# Tuning an antibody interface against human PPT2

The target was human lysosomal thioesterase PPT2: SYKPVIVVHGLFDSSYSFRHLLEYINETHPGTVVTVLDLFDGRESLRPLWEQVQGFREAVVPIMAKAPQGVHLICYSQGGLVCRALLSVMDDHNVDSFISLSSPQMGQYGDTDYLKWLFPTSMRSNLYRICYSPWGQEFSICNYWHDPHHDDLYLNASSFLALINGERDHPNATVWRKNFLRVGHLVLIGGPDDGVITPWQSSFFGFYDANETVLEMEEQLVYLRDSFGLKTLLARGAIVRCPMAGISHTAWHSNRTLYETCIEPWLS

The starting antibody Fv was: VH: QVQLVQSGAEVKKPGSSVKVSCKASGGTFSNYAISWVRQAPGQGLEYLGYIIPEYGTAHYNEKFKGRVTITADKSTSTAYMELSSLRSEDTAVYYCARGSKWFDSTPYYMDVWGQGTMVTVSS VL: DVVMTQSPLSLPVTLGQPASISCRSSQSLVHSDGNTYLYWFQQRPGQSPRRLIYKVSNRDSGVPDRFSGSGSGTDFTLKISRVEAEDVGVYYCMQGTYWPPTFGQGTKLEIK

Predicted starting complex, target first:
């Protein structure tokens, strides 16, 4: 039988968004128990990410307890950051495959449709004024906002991303790294036509330097210092990169080719 | 200077399949997207799909999904396009083309083209 | 799929005179990253396509400066300032902003 699958949704999202993904899993892995977590739906997805991590932790504990052989996580968009933090704070997780479905793992720096909806007059070059304040850090979007032109403010103000990346000192950093390294595989999925994640390479732990040139994962300080275990995972052969062009942000969980190529092989 | 050299012309019967090869020389291969495009006689260009050989990830134009398979062999720097259930309408010149590196941009840059492979489907 | 419409489809030109080829898309080709992935290809008789212009206006290495591309949004133009004999062939625009990439019908350039 197949390991249970836990699905964590993204910003302004809900469990309904994954109906096609559920169909694909049922077709290829019949009998798989799939739980799409129905927490922090819609506007609740704007709550601070640490609050979301705590809520999702409480929801996954009984599921993991019933599956001593392990579980898989499929985590979409903002949900991928929730899941990565979850894997860091749980010293007893039993996740085999962590499937990160177009998630802003190194942060976000873009005027996207959902940012324009929230902040109609805001531009990416000015959002740091809001996000790098205590008030801004009460919103999930700001928890992973990463302005490459105000890195000192990011490092001081980020209550979430700079911590889980090990970019700012934290007493739990060593334990978080140890816990994250318990994962069997890290599956990174994304592509250049996403349209929301900016830069799209953030889904592969790439990000802008100060000149807005995208540096790959292996060029990032957090990789080079192995701050939360990326270098170790890559050396083990545990990082799977599955880029696919031609898929928009809302289509990652409803594209059969993407599922068959990038997700299906990891749902043992 | 990278060159793409394709396999020779083929004559096929309806209902059969064809596999066209595209070998890269004089440059890097595996982390570039390799696209396939066809051109029926006297007609325009039609995009079939691509592969990123490093990861084996391929994406197909829906018009051809189910009949086209694009693969790659990193050890020989060769990409392959196989088209099954051939019909007379599949008579065309089939081109491979090299796109951008997967990490830099969309794969559709097609800056280097192979010489083309004529596939004729006749009964 | 994004429809790419070229005009004219046939373009007879006197040597040394300018030529202009229009390409219109069914929707804006501005990608979310701010770039516009509009390309021009030349196919000389009996040859493979050759990329001339990428991202609207950038000439490839080795392309003569008599070729220029312009346009934005949905409307794009390839211009040849002085047509030479070797310019005979078919010219295609292509969009790479939306999956799948799509080509215009082609414009056959001929010398009168």
């Amino acid at each position: 039988s197949y390991k249970p699958v836990i699905v964590v949704h993204g910003l302004f999202d809900s469990s309904y968004s994954f109906r096609h993904l559920l169909e694909y899993i049922n077709e290829t892995h019949p009998g798989t128990v799939v739980t799409v977590l129905d927490l922090f739906d819609g506007r609740e997805s704007l709550r601070p990410l640490w609050e979301q991590v705590q809520g999702f932790r409480e929801a996954v504990v009984p599921i993991m307890a019933k599956a001593p052989q392990g579980v898989h996580l499929i985590c979409y968009s903002q949900g991928g950051l929730v899941c990565r933090a979850l894997l860091s704070v749980m010293d007893d997780h039993n996740v085999d495959s962590f499937i990160s479905l177009s998630s802003p793992q190194m942060g976000q720096y873009g005027d996207t449709d959902y940012l324009k909806w929230l902040f109609p007059t805001s531009m990416r070059s000015n959002l740091y004024r809001i996000c790098y304040s205590p008030w801004g850090q009460e919103f999930s979007i700001c928890n992973y906002w990463h302005d490459p032109h105000h890195d000192d403010l990011y490092l001081n103000a980020s209550s979430f991303l700079a911590l889980i990346n090990g970019e700012r000192d934290h007493p739990n950093a060593t334990v978080w790294r140890k816990n994250f390294l318990r994962v069997g595989h890290l599956v990174l999925i994304g592509g250049p036509d996403d349209g929301v994640i900016t830069p799209w390479q953030s889904s592969f732990f790439g990000f802008y330097d100060a000149n807005e040139t995208v540096l790959e994962m292996e060029e990032q300080l957090v990789y080079l210092r192995d701050s939360f275990g990326l270098k170790t995972l890559l050396a083990r052969g545990a990082i799977v990169r599955c880029p696919m062009a031609g898929i928009s942000h809302t289509a990652w969980h409803s594209n059969r080719t993407l599922y068959e190529t990038c997700i299906e092989p990891w749902l043992s | 200077q990278v060159q793409l050299v394709q396999s020779g012309a083929e004559v096929k019967k309806p209902g059969s399949s064809v596999k066209v090869s595209c070998k890269a020389s004089g440059g890097t291969f595996s982390n570039y997207a390799i696209s396939w495009v066809r051109q029926a006689p006297g007609q325009g260009l039609e995009y079939l799909g691509y592969i990123i050989p490093e990861y084996g990830t391929a994406h197909y134009n829906e018009k051809f999904k189910g009949r086209v398979t694009i693969t790659a062999d990193k050890s020989t720097s060769t990409a392959y396009m196989e088209l099954s259930s051939l019909r007379s309408e599949d008579t065309a010149v089939y081109y491979c083309a090299r796109g951008s590196k997967w990490f830099d941009s969309t794969p559709y840059y097609m800056d280097v083209w192979g010489q083309g492979t004529m596939v004729t489907v006749s009964s | 799929d994004v429809v790419m419409t070229q005009s004219p489809l046939s373009l007879p030109v006197t040597l040394g005179q300018p030529a202009s080829i229009s390409c219109r898309s069914s929707q804006s080709l501005v990608h979310s990253d701010g770039n516009t992935y509009l390309y021009w290809f030349q196919q000389r008789p009996g040859q493979s396509p050759r990329r001339l212009i990428y991202k609207v206006s950038n000439r490839d290495s080795g392309v003569p400066d008599r070729f220029s591309g312009s346009g934005s949004g949905t409307d794009f133009t390839l211009k040849i300032s002085r047509v030479e004999a070797e310019d005979v062939g078919v010219y295609y625009c292509m969009q790479g902003t939306y999956w799948p990439p799509t080509f215009g019908q082609g414009t056959k350039l001929e010398i009168k």

Numbering runs sequentially along each chain, not by an antibody scheme. All effects on binding were estimated from modeled structures, and none was tested experimentally.

At the start, heavy-chain CDR-H2 lay along target Arg241 to Gly246, a strand running into a loop. CDR-H3 covered target Trp200, Gln201 and Phe204 and reached Val214 to Glu216, while light-chain CDR-L1 met the target loop around Asp193.

## CDR-H2 and the Ala245 loop

Round 1 made heavy-chain H59N and D104G, and predicted binding deteriorated sharply versus the start. Heavy-chain Asn59 kept the histidine's hydrogen bond to the target Ala245 backbone but lost its packing against Met244 and Gly246. Heavy-chain position 104 only grazed target Gln201 either way. The pose shifted, loosening contacts elsewhere. Glycine may have made CDR-H3 too flexible, but neither substitution was isolated.

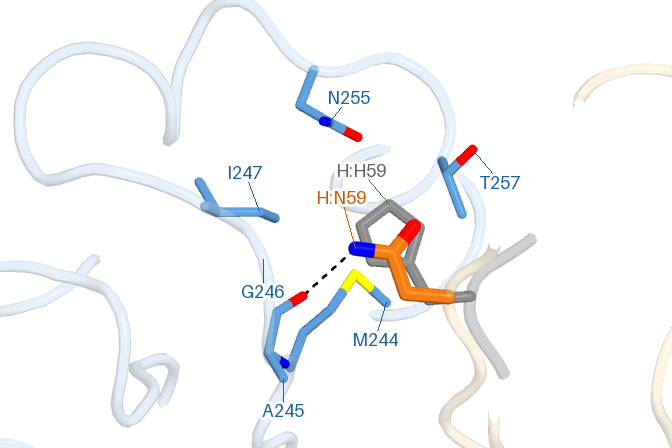
Heavy-chain H59N near target Met244, Ala245 and Gly246, with the old side chain gray, the new one orange and target residues blue. Here and below, any dashes link polar atoms that lie close in one sampled model; the discussion ignores those that don't recur across predictions.

The short version for round 2, heavy-chain T57V with H59N: likely much worse binding. Heavy-chain Thr57 had hydrogen-bonded to the target Pro243 backbone and touched Cys242 and Thr261. Valine has a similar shape without the hydroxyl, so a lost bond is plausible, but the variant's pose was too uncertain to check.

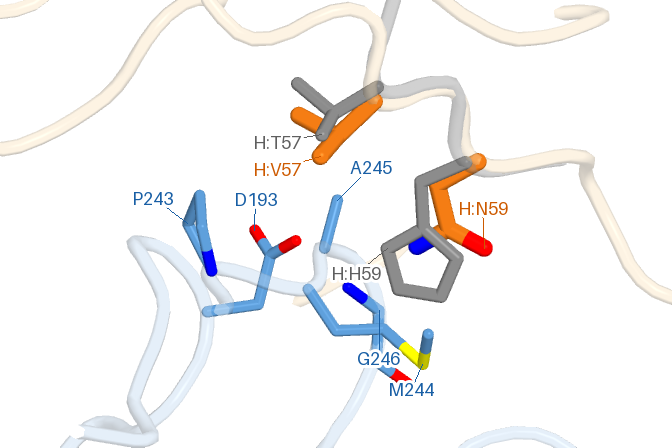
Heavy-chain T57V and H59N near target Pro243 to Gly246, with the old binder laid onto the new pose.

Round 3 built heavy-chain Y50T and H59W plus light-chain S32A into the starting design, giving a weaker predicted binder. Heavy-chain Tyr50 and His59 had both hydrogen-bonded to the target Ala245 backbone. The threonine made no stable contact, and the tryptophan rested against target Met244 and Ala245 without that bond, suggesting that bulk was a poor replacement for polar pairing. Light-chain Ala32 only brushed target Gly195, where the serine had packed.

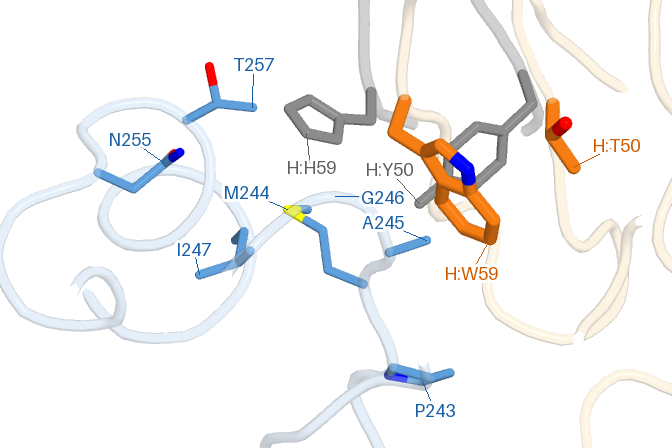
Heavy-chain H59W and Y50T beside target Pro243 to Ile247.

In round 4, heavy-chain T57M, W102Y and D104N were predicted to hinder binding severely. They removed the hydroxyl of heavy-chain Thr57 and shrank Trp102, whose ring had sat against target Trp200, Phe204 and Pro243. Either loss could have mattered, but no reliable pose emerged. The starting sequence remained the working design.

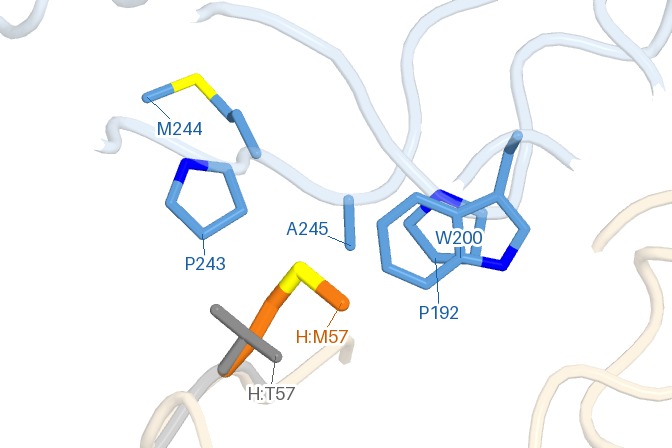
Heavy-chain T57M near target Pro243, Met244 and Ala245, with the old binder superimposed on the new pose.

## The light chain and the Asp193 loop

Relative to the working design, round 5's heavy-chain A33Y and H59N with light-chain H31R and D33S probably bound far better. Light-chain Arg31 kept the histidine's hydrogen bond to the target Pro192 backbone and turned the one with Asp193 into a salt bridge, as suits a reliably positive side chain facing a carboxylate. The backbone of light-chain Ser33 gained a hydrogen bond to target Arg124, and heavy-chain Tyr33 reached target Ala245, which the alanine had not.

Heavy-chain Asn59 again held the target Ala245 backbone. Having appeared in two poor variants, it showed why a substitution should not be judged by its company. All four were carried forward, with the credit unresolved.

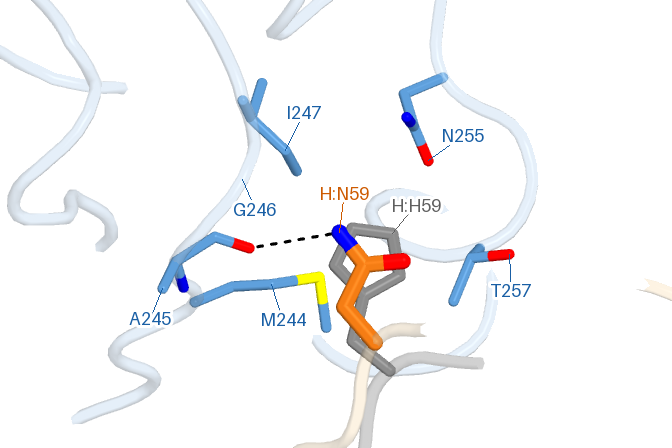
Heavy-chain H59N beside target Met244, Ala245 and Gly246.

Round 6 tried light-chain T97S, and predicted binding held steady. Both side chains, in CDR-L3, only skimmed target Asp193. Light-chain Arg31 lost its salt bridge and hydrogen bond in this model at no evident cost, a caution against crediting those contacts alone. The substitution was not kept.

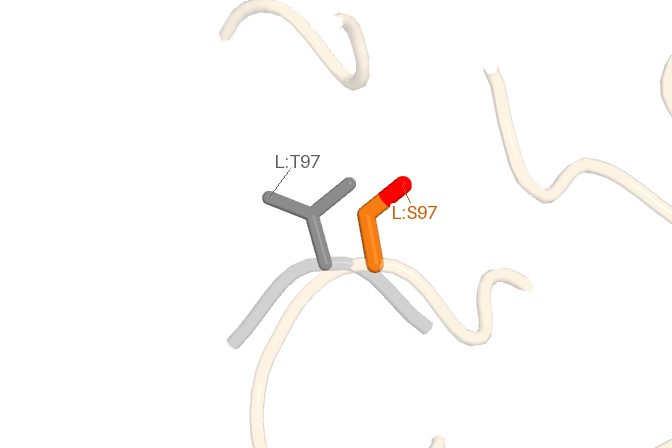
Light-chain T97S, with no target residue close enough to be drawn.

Round 7 combined heavy-chain N31T, Y50I and E54D with light-chain S32Y: likely slightly better binding. Heavy-chain Ile50 still touched target Ala245 without the tyrosine's hydrogen bond, so that bond seemed dispensable in this background. Light-chain Ser32 had by then been hydrogen-bonding to target Asp111 and Thr198, whereas the tyrosine leaned on target Gly195.

Heavy-chain positions 31 and 54 made no lasting contact. Elsewhere, heavy-chain Ser105 gained a hydrogen bond to target Trp200, and light-chain Ser33 lost its bond to target Arg124. These trades revealed no single cause, and the variant became the working design.

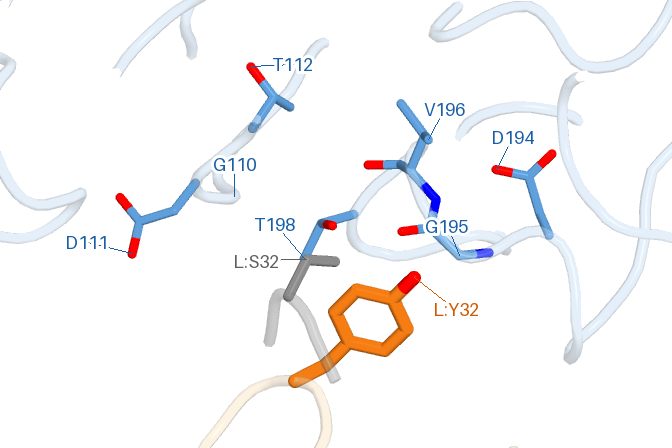
Light-chain S32Y among target Asp111, Gly195 and Thr198.

## CDR-H3 and the Trp200 patch

Round 8 introduced heavy-chain G56H, W102I and P107I, and the modeled binder was neither stronger nor weaker. Heavy-chain Trp102 had spanned target Trp200, Phe204, Arg241 and Pro243, a patch that isoleucine hardly reached. Heavy-chain Ile107 gave up the proline's contact with target Pro192, while heavy-chain position 56 stayed marginal. New contacts, including heavy-chain Phe103 with target Trp200 and heavy-chain Tyr33 with target Pro192, may have compensated. The working design stayed as it was.

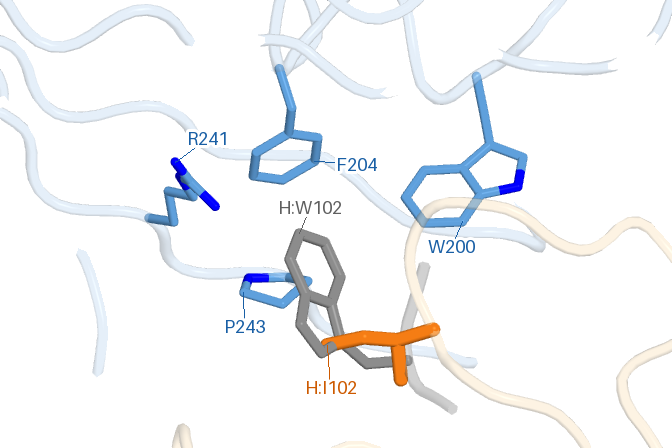
Heavy-chain W102I facing target Trp200, Phe204, Arg241 and Pro243.

In round 9, heavy-chain W102Y with light-chain S33D was predicted to hinder binding. Of the tryptophan's partners, tyrosine retained only target Pro243. Light-chain Asp33 came just within reach of target Arg124, without a salt bridge. Lost aromatic coverage is a reasonable explanation, particularly as heavy-chain Phe103 did not fill in this time, although the aspartate may have contributed. Both were dropped.

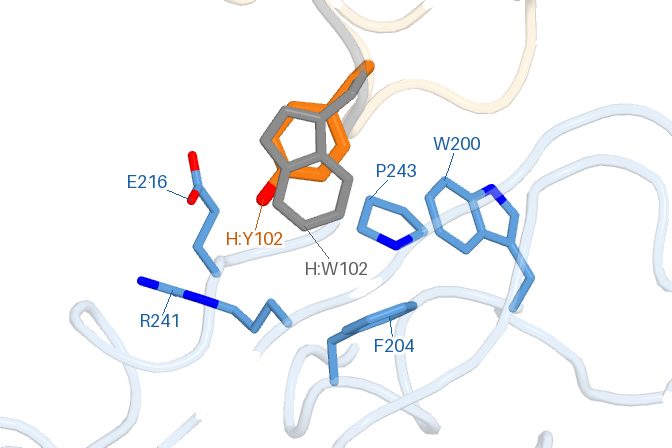
Heavy-chain W102Y with target Trp200, Phe204, Arg241 and Pro243.

## The CDR-L1 and CDR-H2 flanks

Relative to the working design, round 10's light-chain S33T probably bound the same. The serine had no persistent contact, and the slightly larger threonine merely grazed target Thr198. It was not adopted in this round.

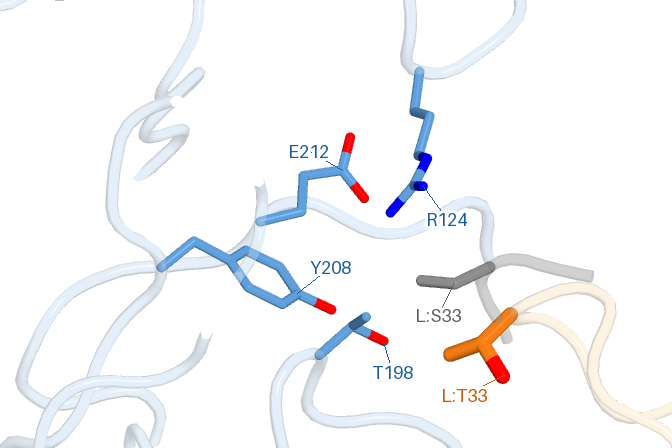
Light-chain S33T near target Arg124, Thr198 and Tyr208.

Round 11 joined heavy-chain D54E and A58I to light-chain S33T, and computed binding stayed level. Heavy-chain position 54 remained off the target, and Ile58, like the alanine, only skirted target Met244 and Thr257. Light-chain Tyr32 picked up contacts along target Val196 to Thr198, including a hydrogen bond, without apparent benefit. Nothing was carried forward.

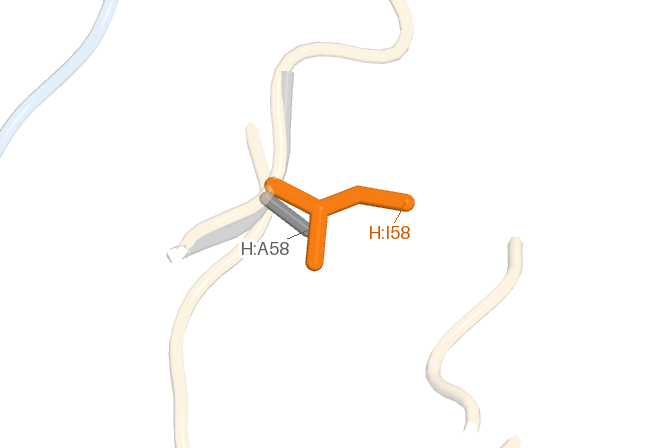
Heavy-chain A58I, with no target residue near enough to be drawn.

The short version for round 12, heavy-chain D54E and N61A with light-chain S33T: likely a little better binding. Neither heavy-chain position engaged the target before or after, and light-chain Thr33 sat at the fringe of target Arg124, Thr198 and Tyr208. Comparison with the previous two rounds hinted at the framework substitution N61A, but the contacts did not explain the gain. All three entered the working design.

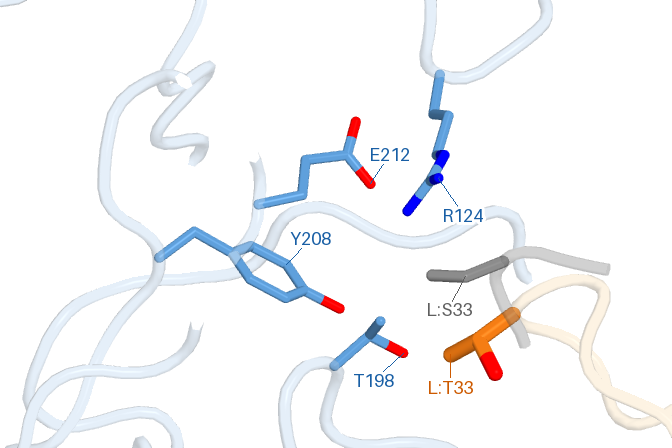
Light-chain S33T beside target Arg124, Thr198, Tyr208 and Glu212.

Round 13 built heavy-chain T57I and light-chain Y32T into that design and produced a weaker predicted binder. Light-chain Thr32 made hydrogen bonds with target Asp111 and Thr198, which the tyrosine had only brushed. Heavy-chain Ile57, however, lost the bond to the target Pro243 backbone despite staying in contact, and heavy-chain Tyr33 and Ser105 lost contacts too. The missing hydroxyl at heavy-chain position 57 would fit the valine and methionine results, though it was never tested alone. The pair was discarded.

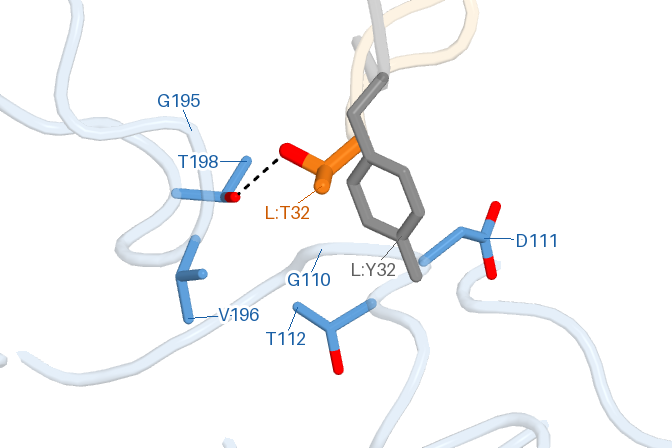
Light-chain Y32T among target Gly110, Asp111, Thr112 and Thr198.

In round 14, heavy-chain A58M was predicted to be binding-neutral. Methionine got no more purchase on target Met244 and Thr257 than alanine had. Heavy-chain Phe103 lost some packing, while light-chain Tyr32 gained a hydrogen bond to target Thr198. The alanine stayed.

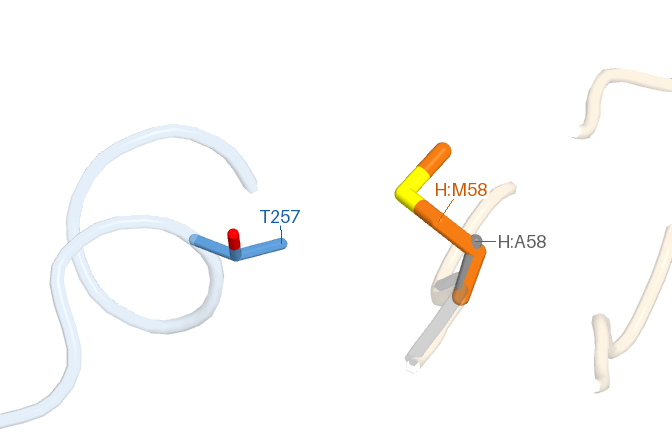
Heavy-chain A58M near target Thr257.

## The whole interface

The best design came from round 12 and was predicted to bind far better than the start, with a confidently modeled interface: VH: QVQLVQSGAEVKKPGSSVKVSCKASGGTFSTYYISWVRQAPGQGLEYLGIIIPEYGTANYAEKFKGRVTITADKSTSTAYMELSSLRSEDTAVYYCARGSKWFDSTPYYMDVWGQGTMVTVSS VL: DVVMTQSPLSLPVTLGQPASISCRSSQSLVRYTGNTYLYWFQQRPGQSPRRLIYKVSNRDSGVPDRFSGSGSGTDFTLKISRVEAEDVGVYYCMQGTYWPPTFGQGTKLEIK

It carried heavy-chain N31T, A33Y, Y50I, H59N and N61A, and light-chain H31R, S32Y and D33T.

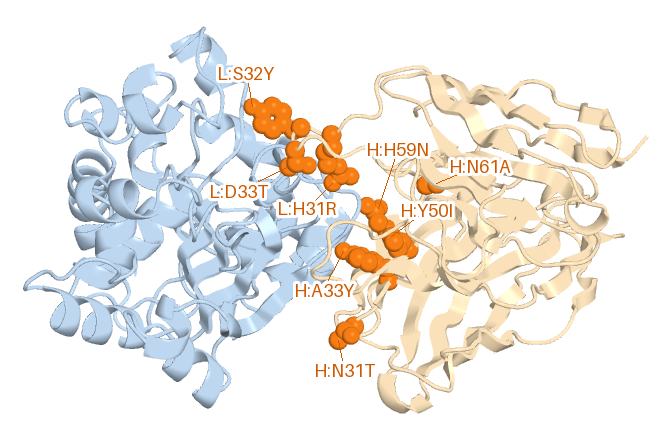
The final complex, with the target pale blue, the binder pale orange and side chains that differ from the start as orange spheres.

The predictions favored compact polar side chains along the target's Pro243 to Gly246 backbone, supplied by heavy-chain Thr57 and Asn59, with heavy-chain Tyr33, Ile52 and Tyr55 packing alongside. They favored a large aromatic at heavy-chain position 102 over target Trp200 and Phe204, with heavy-chain Phe103 and Ser105 engaging target Gln201. Around target Asp193, they preferred a design with positive charge and hydrogen-bond donors, from light-chain Arg31 and heavy-chain Tyr108.

Variants with a nonpolar residue at heavy-chain position 57, tyrosine at 102, a replacement for Asp104, or Thr50 paired with Trp59 were all predicted to bind worse, though always alongside other substitutions. Extra bulk at heavy-chain position 58 brought no predicted gain, and more contacts at the light-chain rim were no guarantee of one.